# Two Helices on a Greasy, Basic Surface: A Walk Through One Binder's Redesign

## The site and the starting binder

This site posed a mixed chemical problem. Its helical surface offered greasy side chains (Leu7, Val10, Trp11, Leu14, Ile18) beside tyrosines that can both pack and hydrogen-bond, while Lys21, Lys25, Lys62 and Arg63 added positive charge. A binder had to bury the greasy part and still satisfy the polar and charged groups around it.

The target was a Tox-MPTase4 domain-containing protein from Bacillales. The binder was a 71-residue miniprotein that met it with two helices. Every structure and every outcome below was computed, not measured, so experiments might show something different.

Target sequence: MKSNPTLYEVWHELSHYIQYKQIGKEAYSNLPRTSGPVPMNDLTKFNAPEQFVYDMLSNNPKRWNSLNEAEQLHANWYITQYGGIR

Starting binder sequence: MSKEERKEKIEELEEKIEEIEEKFKELAEDGDASEEEKRKVIDEAAEVFEEYFDLVIEEQADDAAEELENQ

Co-folded model of the target and the binder:
């Protein structure tokens, strides 16, 4: 079975790159982040890099609507797994 | 590869990523790209990001090791 990157996957990595370049290596390395899955709806845990990715997609209607339904569902699921806010 | 060669390669890849970013902005903002055009940019981006992040992770690990040695 062939593995093809999806549009979401490229936007995901591109969003990490954008944040890294905007704030710099030191600040990016110091962003708060959890390791691994967190309890659902636990707002005391936070993963700033993944929240930035979600915001890049969800706050821009053209970007969000360019994702197919499965990609949108995955993005919404993914952010809840890493302590972010939908 | 040497630290200097790695730094030069990282800079080269950053230039490619910035070109890809502009292509992706055009794809999202203009809305008219064919699926074939989208596929080309996606595939190019995936190759560049894979190499770029591998090198950046390597650089960060080396920097951390040097800081420990300087304590």
């Amino acid at each position: 079975m062939k593995s093809n990157p999806t549009l979401y996957e490229v936007w995901h990595e591109l969003s990490h790159y954008i944040q890294y370049k905007q704030i710099g290596k030191e600040a990016y390395s110091n962003l708060p982040r959890t390791s691994g899955p967190v309890p659902m709806n636990d707002l005391t845990k936070f993963n700033a890099p993944e929240q930035f990715v979600y915001d890049m997609l969800s706050n821009n209607p053209k970007r969000w609507n360019s994702l197919n339904e499965a990609e949108q569902l995955h993005a919404n699921w993914y952010i809840t797994q890493y302590g972010g806010i939908r | 590869m040497s630290k200097e060669e790695r730094k030069e390669k990282i800079e080269e890849l950053e230039e490619k990523i910035e070109e890809i970013e502009e292509k992706f902005k055009e794809l999202a903002e203009d809305g008219d790209a064919s699926e074939e055009e989208k596929r080309k940019v996606i595939d190019e981006a995936a190759e560049v990001f894979e190499e770029y992040f591998d090198l950046v992770i390597e650089e960060q690990a080396d920097d951390a090791a040097e800081e420990l040695e300087n304590q």

On the binder's first helix, Phe24 sat against the target's Leu7, Val10, Trp11 and Leu14, while Ile17 and Glu18 met Tyr17, and Glu14 paired with Lys21. On its second helix, Ile42, Ala45 and Ala46 covered Pro5, Leu7 and Val10, Phe49 lay on Glu13 and Leu14, and Asp63 formed a salt bridge with Lys25. Each step below tried a replacement on the working design, meaning the best version so far.

## Positions 21 and 18 on the first helix

The likely effect of E21W was that binding got neither stronger nor weaker. The working design therefore stayed as it was. Glu21 of the binder had rested on the target's Leu14 and Ile18; Trp21 kept both and reached Trp11 and Met56 as well. A large aromatic suits greasy neighbors, but the extra contact brought no predicted gain, and the contacts do not say why.

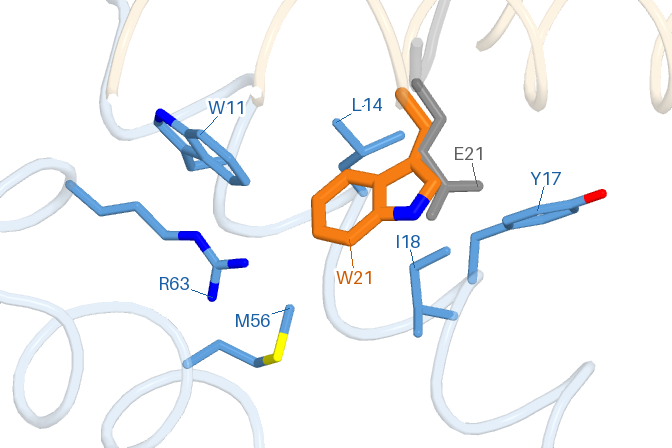
E21W in close-up, with the old side chain in gray, the new one in orange and the target's Trp11, Leu14, Tyr17, Ile18, Met56 and Arg63 in blue. In every panel, a dashed line is a polar contact in that particular model; some don't hold up in repeat predictions, and the text doesn't count them.

E18S, applied to this binder, was predicted to yield a looser binder of the target, and it was not kept. Glu18 had hydrogen-bonded to the target's Tyr17 and packed against it. With Ser18, the model no longer settled on one way of docking the two proteins. Serine is shorter and uncharged, so it probably could not replace what glutamate did beside the tyrosine.

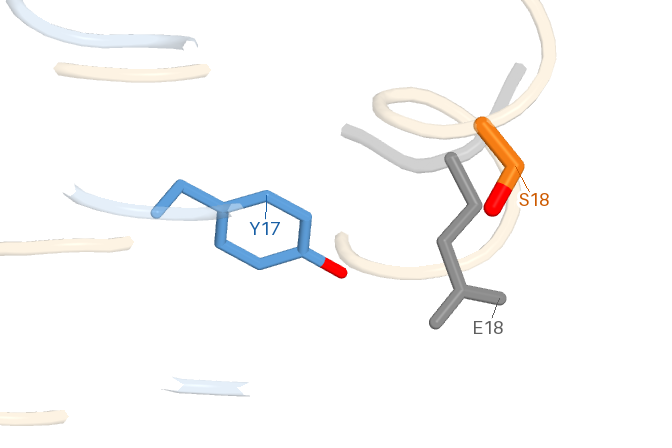
E18S in close-up beside the target's Tyr17.

## Positions 39 and 49 on the second helix

R39E was expected to weaken the complex with the target, so the working design was retained. The side chain of Arg39 had hydrogen-bonded to the target's backbone at Pro5, in the loop near the start of the chain. Glu39 left the model without a dependable docked arrangement. The replacement reversed the side chain's charge, which is the likeliest source of the trouble.

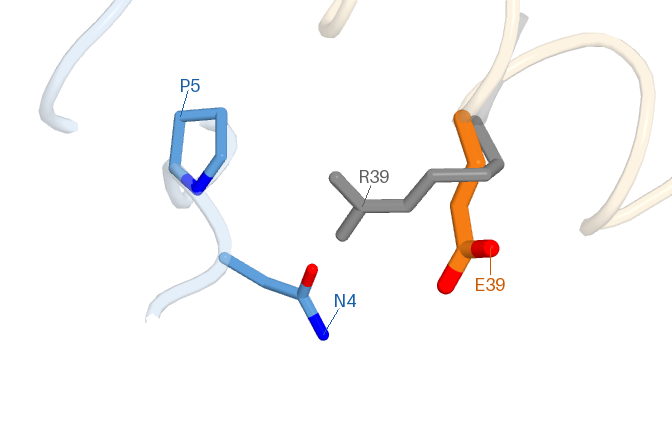
R39E in close-up, laid onto the earlier design's pose, with the target's Asn4 and Pro5.

The model suggested that F49Y left affinity for the target lower than before, and Phe49 stayed. That phenylalanine had packed on the target's Glu13 and Leu14. Tyr49 is also aromatic but carries a hydroxyl, and no reliable interface was predicted with it. The added polar group may have been unwelcome in a contact that relied on a greasy ring.

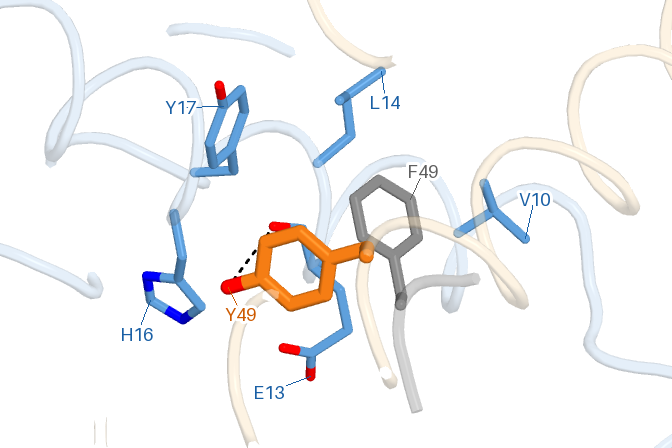
F49Y in close-up, with the target's Val10, Glu13, Leu14, His16 and Tyr17.

## Position 24 and the greasy patch

The F24M variant's affinity probably rose far above that of the working design, and F24M was carried forward. Phe24 had covered the target's Leu7, Val10, Trp11 and Leu14, and Met24 touched the same four residues. Methionine is greasy like phenylalanine but slimmer and more flexible, so it may have fitted the patch better. The unchanged set of partners cannot confirm that.

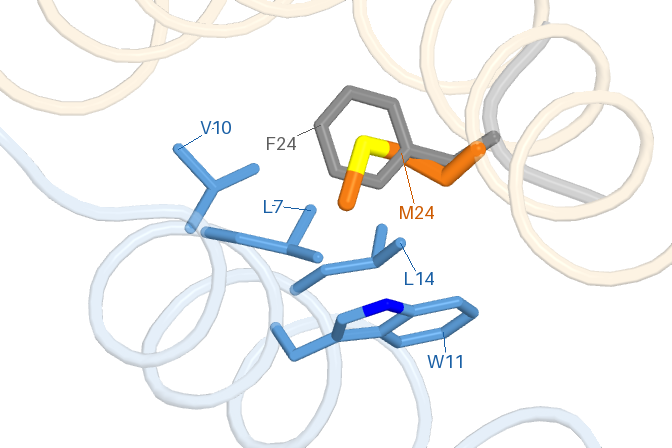
F24M in close-up over the target's Leu7, Val10, Trp11 and Leu14.

## Positions 50 and 45 on the second helix

The likely effect of E50K was that binding got neither stronger nor weaker, so Glu50 remained. It had only grazed the target's Met1, and Lys50 found no lasting partner. Elsewhere, the binder's Glu29 lost its packing on the target's Lys62. Even a reversed charge probably matters little where the side chain has so slight a hold on the target.

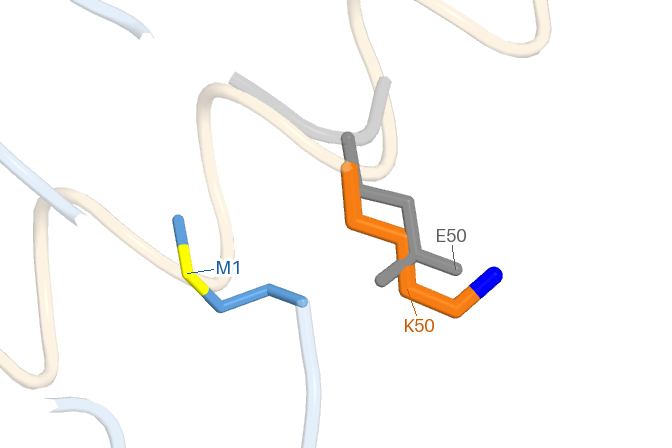
E50K in close-up near the target's Met1.

A45M, tried on the design carrying Met24, was predicted to yield a looser binder of the target and was set aside. Ala45 had packed on the target's Val10; Met45 kept that contact and added Leu14. Phe49 also gained Tyr17, but Met24 lost Leu7, Ala28 lost Arg63 and Glu29 lost Lys62. The larger side chain probably crowded the interface, costing neighboring contacts more than it contributed.

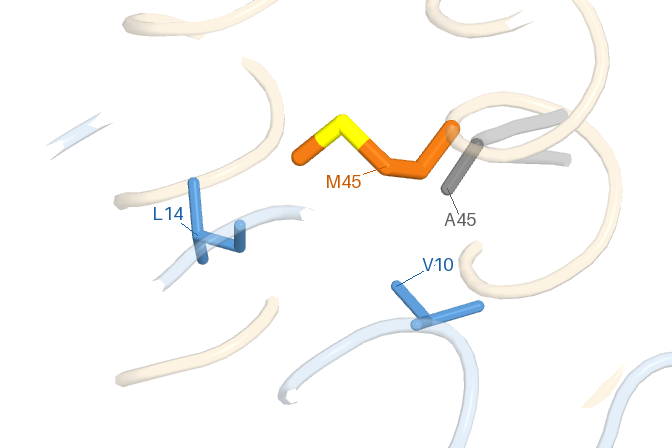
A45M in close-up, with the target's Val10 and Leu14.

## Positions 18, 24 and 14 on the first helix

E18Q was expected to leave the complex with the target unchanged, and Glu18 was kept. The hydrogen bond from Glu18 to the target's Tyr17 gave way to a glancing touch from Gln18. Glu14 also lost its packing on Tyr17, while Phe49 gained a contact there. Glutamine is nearly the same size as glutamate, so keeping the bulk may have helped this design tolerate the lost charge.

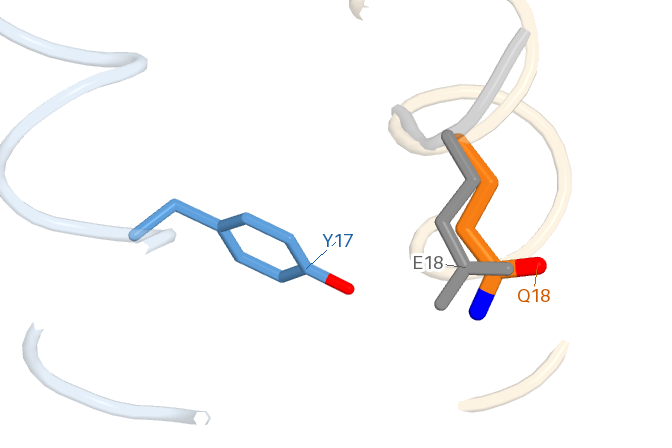
E18Q in close-up beside the target's Tyr17, in the design carrying Met24.

The model suggested that M24K left affinity for the target far lower than before, and Met24 stayed. It had been covering Leu7, Val10, Trp11 and Leu14 of the target; with Lys24, no trustworthy docked pose emerged. A charged group is costly to bury among greasy side chains, which probably accounts for the large predicted loss.

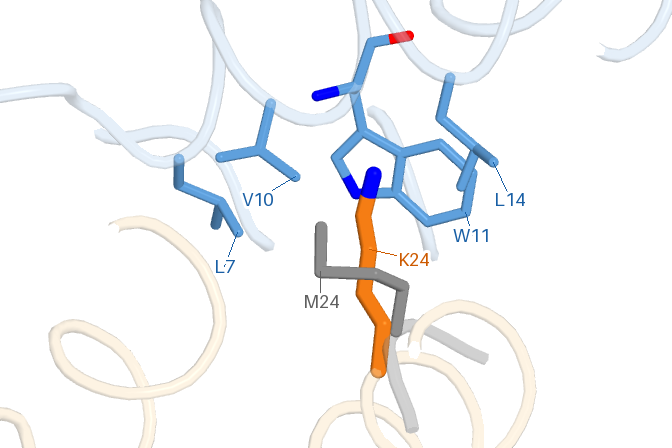
M24K in close-up, laid onto the earlier design's pose, with the target's Leu7, Val10, Trp11 and Leu14.

The E14R variant's affinity probably sank far below that of the working design, which went on unchanged. Glu14 had packed on the target's Tyr17 and formed a salt bridge with its Lys21. Arg14 left the model with no convincing interface. Arginine and lysine are both positive, so an attraction was probably exchanged for a repulsion.

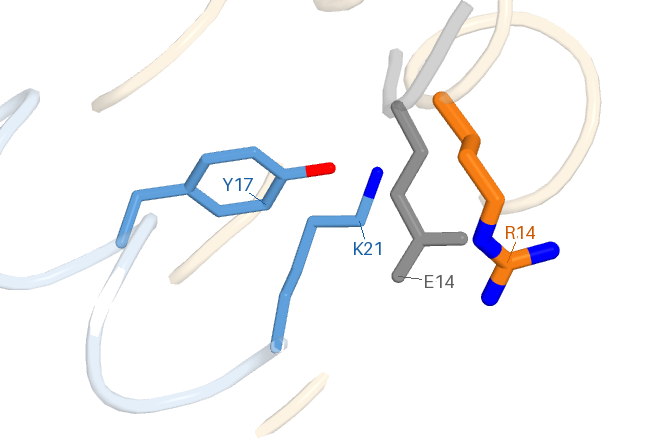
E14R in close-up, with the target's Tyr17 and Lys21.

## Positions 56 and 49 on the second helix

The likely effect of V56I was that binding got neither stronger nor weaker, and Val56 was retained. It had made only marginal contact with the target's Tyr20, and Ile56 held no stable contact at all. The two side chains are both greasy and differ little in size, so a small effect at so loosely engaged a position is unsurprising.

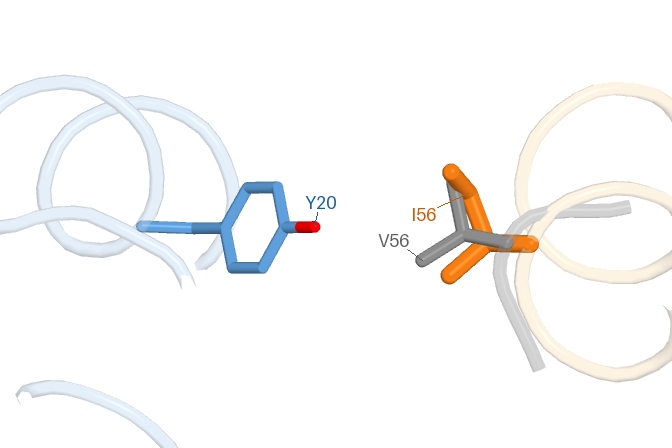
V56I in close-up near the target's Tyr20.

F49R, applied to this binder, was predicted to yield a much looser binder of the target, and it was dropped. Phe49 had again been packing on the target's Glu13 and Leu14. With Arg49, the docking became uncertain. Glu13 might have welcomed a positive charge, but losing the greasy ring probably mattered more, in keeping with the smaller loss predicted for tyrosine here.

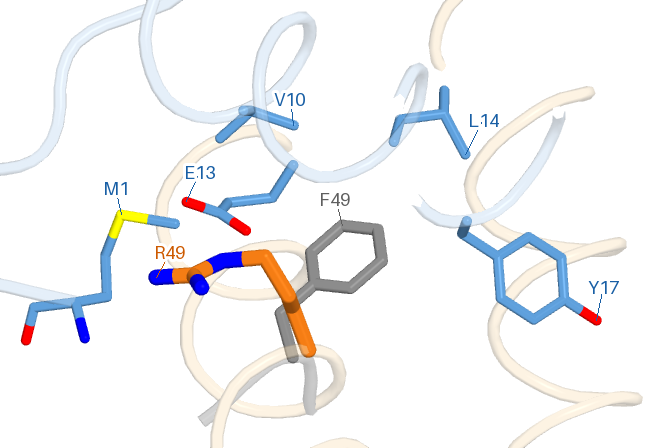
F49R in close-up, laid onto the earlier design's pose, with the target's Met1, Val10, Glu13, Leu14 and Tyr17.

## Positions 21, 18 and 28 on the first helix

E21R was expected to strengthen the complex with the target, and it joined F24M in the working design. Arg21 packed on the target's Leu14 and Ile18, just as Glu21 had. Phe53 gained a contact with His16, while Glu14 lost its packing on Tyr17 and Glu29 lost a salt bridge with Lys62. These mixed changes do not explain the gain. Removing an acid that had only greasy partners may have helped.

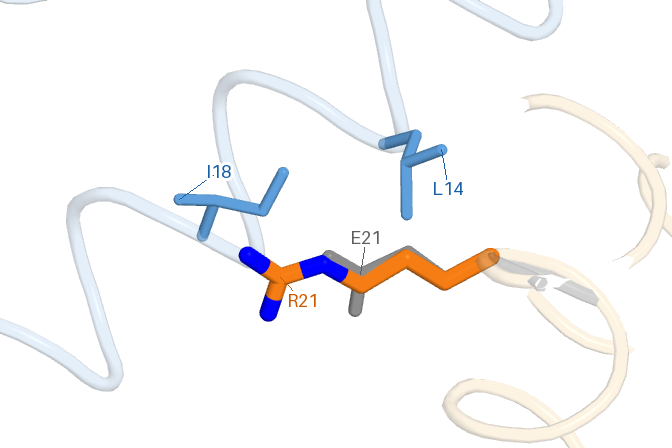
E21R in close-up, with the target's Leu14 and Ile18.

The model suggested that E18Q, now tried beside Arg21, left affinity for the target far lower than before, so Glu18 stayed. It had been both hydrogen-bonding to and packing on the target's Tyr17; with Gln18, the predicted interface lost its definition. The same replacement had looked neutral before E21R, so its cost seems to depend on the surrounding design. The contacts do not show how.

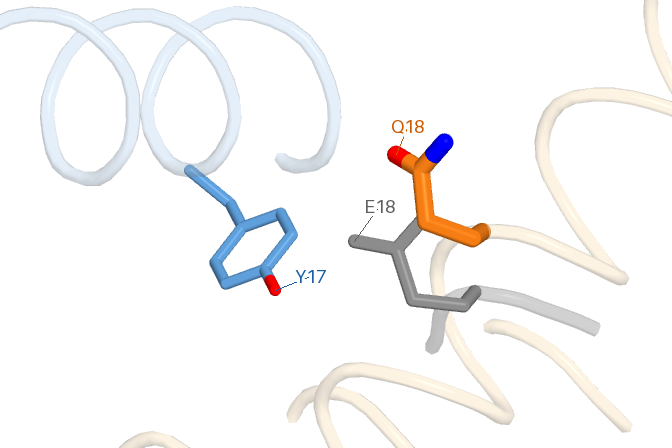
E18Q in close-up beside the target's Tyr17, in the design carrying Met24 and Arg21.

The A28R variant's affinity probably sank far below that of the working design, and Ala28 was kept. This small residue had packed on the target's Arg63. Arg28 gave no pose the model could stand behind. It brought both bulk and a positive charge to a spot already occupied by a positive target residue, a likely reason for the loss.

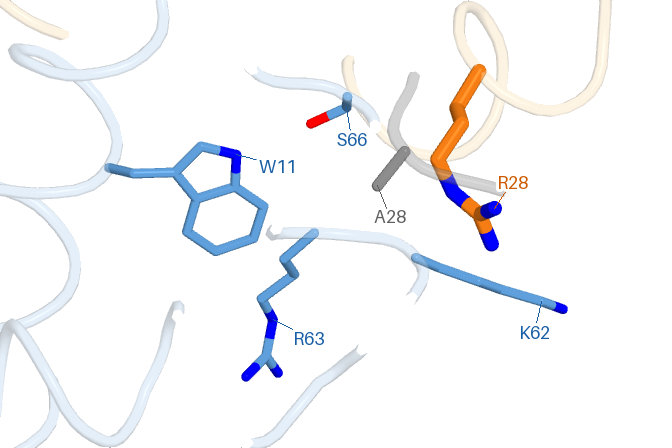
A28R in close-up, laid onto the earlier design's pose, with the target's Trp11, Lys62, Arg63 and Ser66.

## Positions 39, 29, 45 and 43 around the edges

The likely effect of R39Q was that binding got neither stronger nor weaker, so Arg39 remained. Its hydrogen bond to the target's backbone at Pro5 shrank to a faint contact from Gln39, and Phe53 lost His16. That bond therefore seems dispensable in this design. A neutral side chain was tolerated where the acidic one had been costly, which suggests that negative charge was the problem.

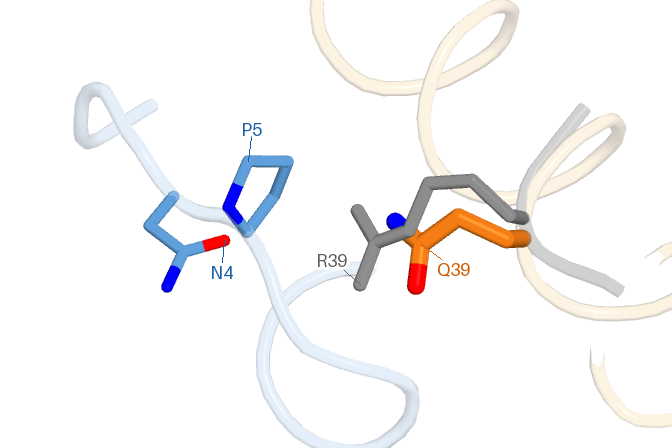
R39Q in close-up, with the target's Asn4 and Pro5.

E29D, applied to this binder, was predicted to yield a tighter binder of the target, and it was carried forward with F24M and E21R. Glu29 had packed on the target's Lys62, whereas the shorter Asp29 scarcely reached it. The negative charge was preserved, but a weaker contact does not explain a gain, and the cause remains open.

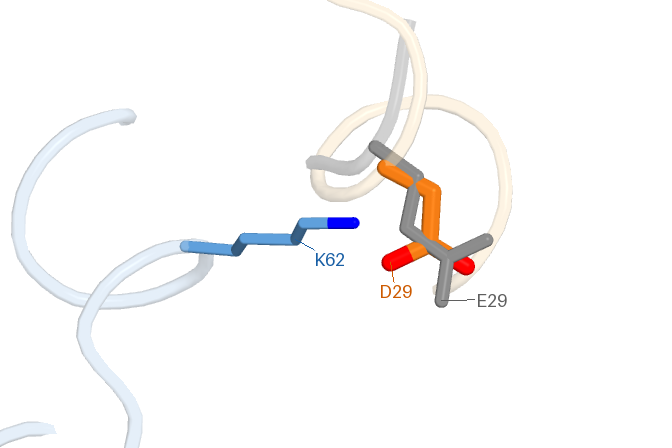
E29D in close-up near the target's Lys62.

A45M was expected to weaken the complex with the target greatly when tried again on the updated design, and Ala45 stayed. It had packed on the target's Val10; Met45 left the model unable to commit to an interface. As in the earlier attempt, added bulk is the probable difficulty, this time with a larger predicted penalty.

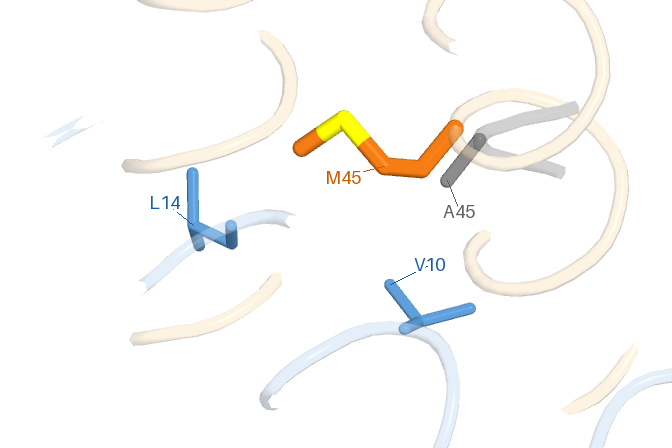
A45M in close-up, with the target's Val10 and Leu14, in the design carrying Met24, Arg21 and Asp29.

The model suggested that D43M left affinity for the target where it was, and Asp43 was retained. Asp43 had only skimmed the target's Pro5, while Met43 packed against it. Greasy contact with proline is reasonable chemistry, yet here it added nothing to the prediction.

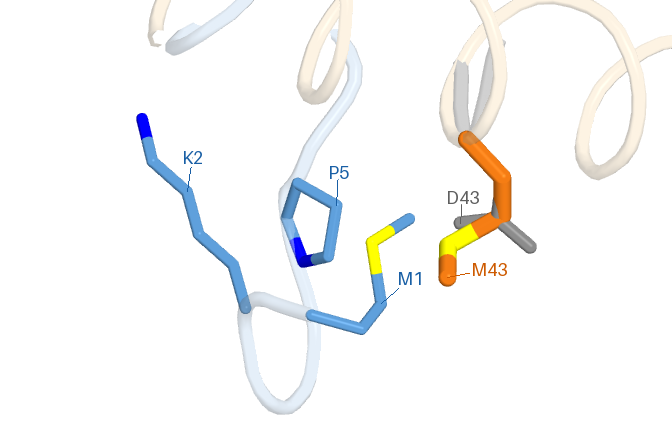
D43M in close-up, with the target's Met1, Lys2 and Pro5.

The best design overall therefore carried F24M + E21R + E29D, and its binding was predicted to be far stronger than that of the starting binder.

Best binder sequence: MSKEERKEKIEELEEKIEEIREKMKELADDGDASEEEKRKVIDEAAEVFEEYFDLVIEEQADDAAEELENQ

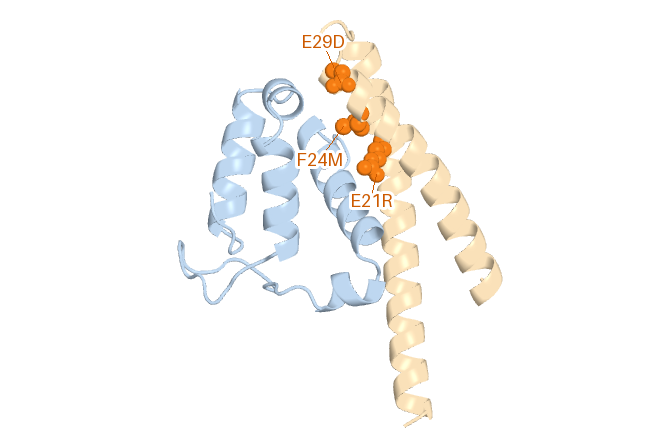
The whole complex of the best design, with the target in pale blue, the binder in pale orange and the side chains that differ from the start shown as orange spheres.

## What this target wants from a binder

The predictions favor a greasy core at binder positions 24 and 49. Position 24, over the target's Leu7, Val10, Trp11 and Leu14, favored slim, flexible methionine over phenylalanine and strongly disfavored lysine. Position 49, over Glu13 and Leu14, favored phenylalanine over tyrosine and, by a wider margin, over arginine. Ile17, Ile42, Ala46 and Tyr52 also line the modelled interface, but they were never varied, so their importance is untested.

Small residues are favored at positions 45 and 28. Methionine at 45 was costly both times, and arginine at 28 was worse than alanine, though its size and charge cannot be separated.

Around the core, charge should be matched locally. An acid at 14 suits the target's Lys21, and arginine there is best avoided. Glutamate is the safest choice at 18, beside Tyr17: serine was costly, and glutamine ranged from neutral to very costly depending on the design. At 39, arginine and glutamine looked equivalent, while glutamate was disfavored. Arginine at 21 and aspartate at 29 were each favored when tried alone on the working design, but for reasons the contacts leave unclear.

Positions 43, 50 and 56 offered little to gain from the replacements tried. More contact was not a reliable guide either: tryptophan at 21 and methionine at 43 both added contacts without any predicted improvement.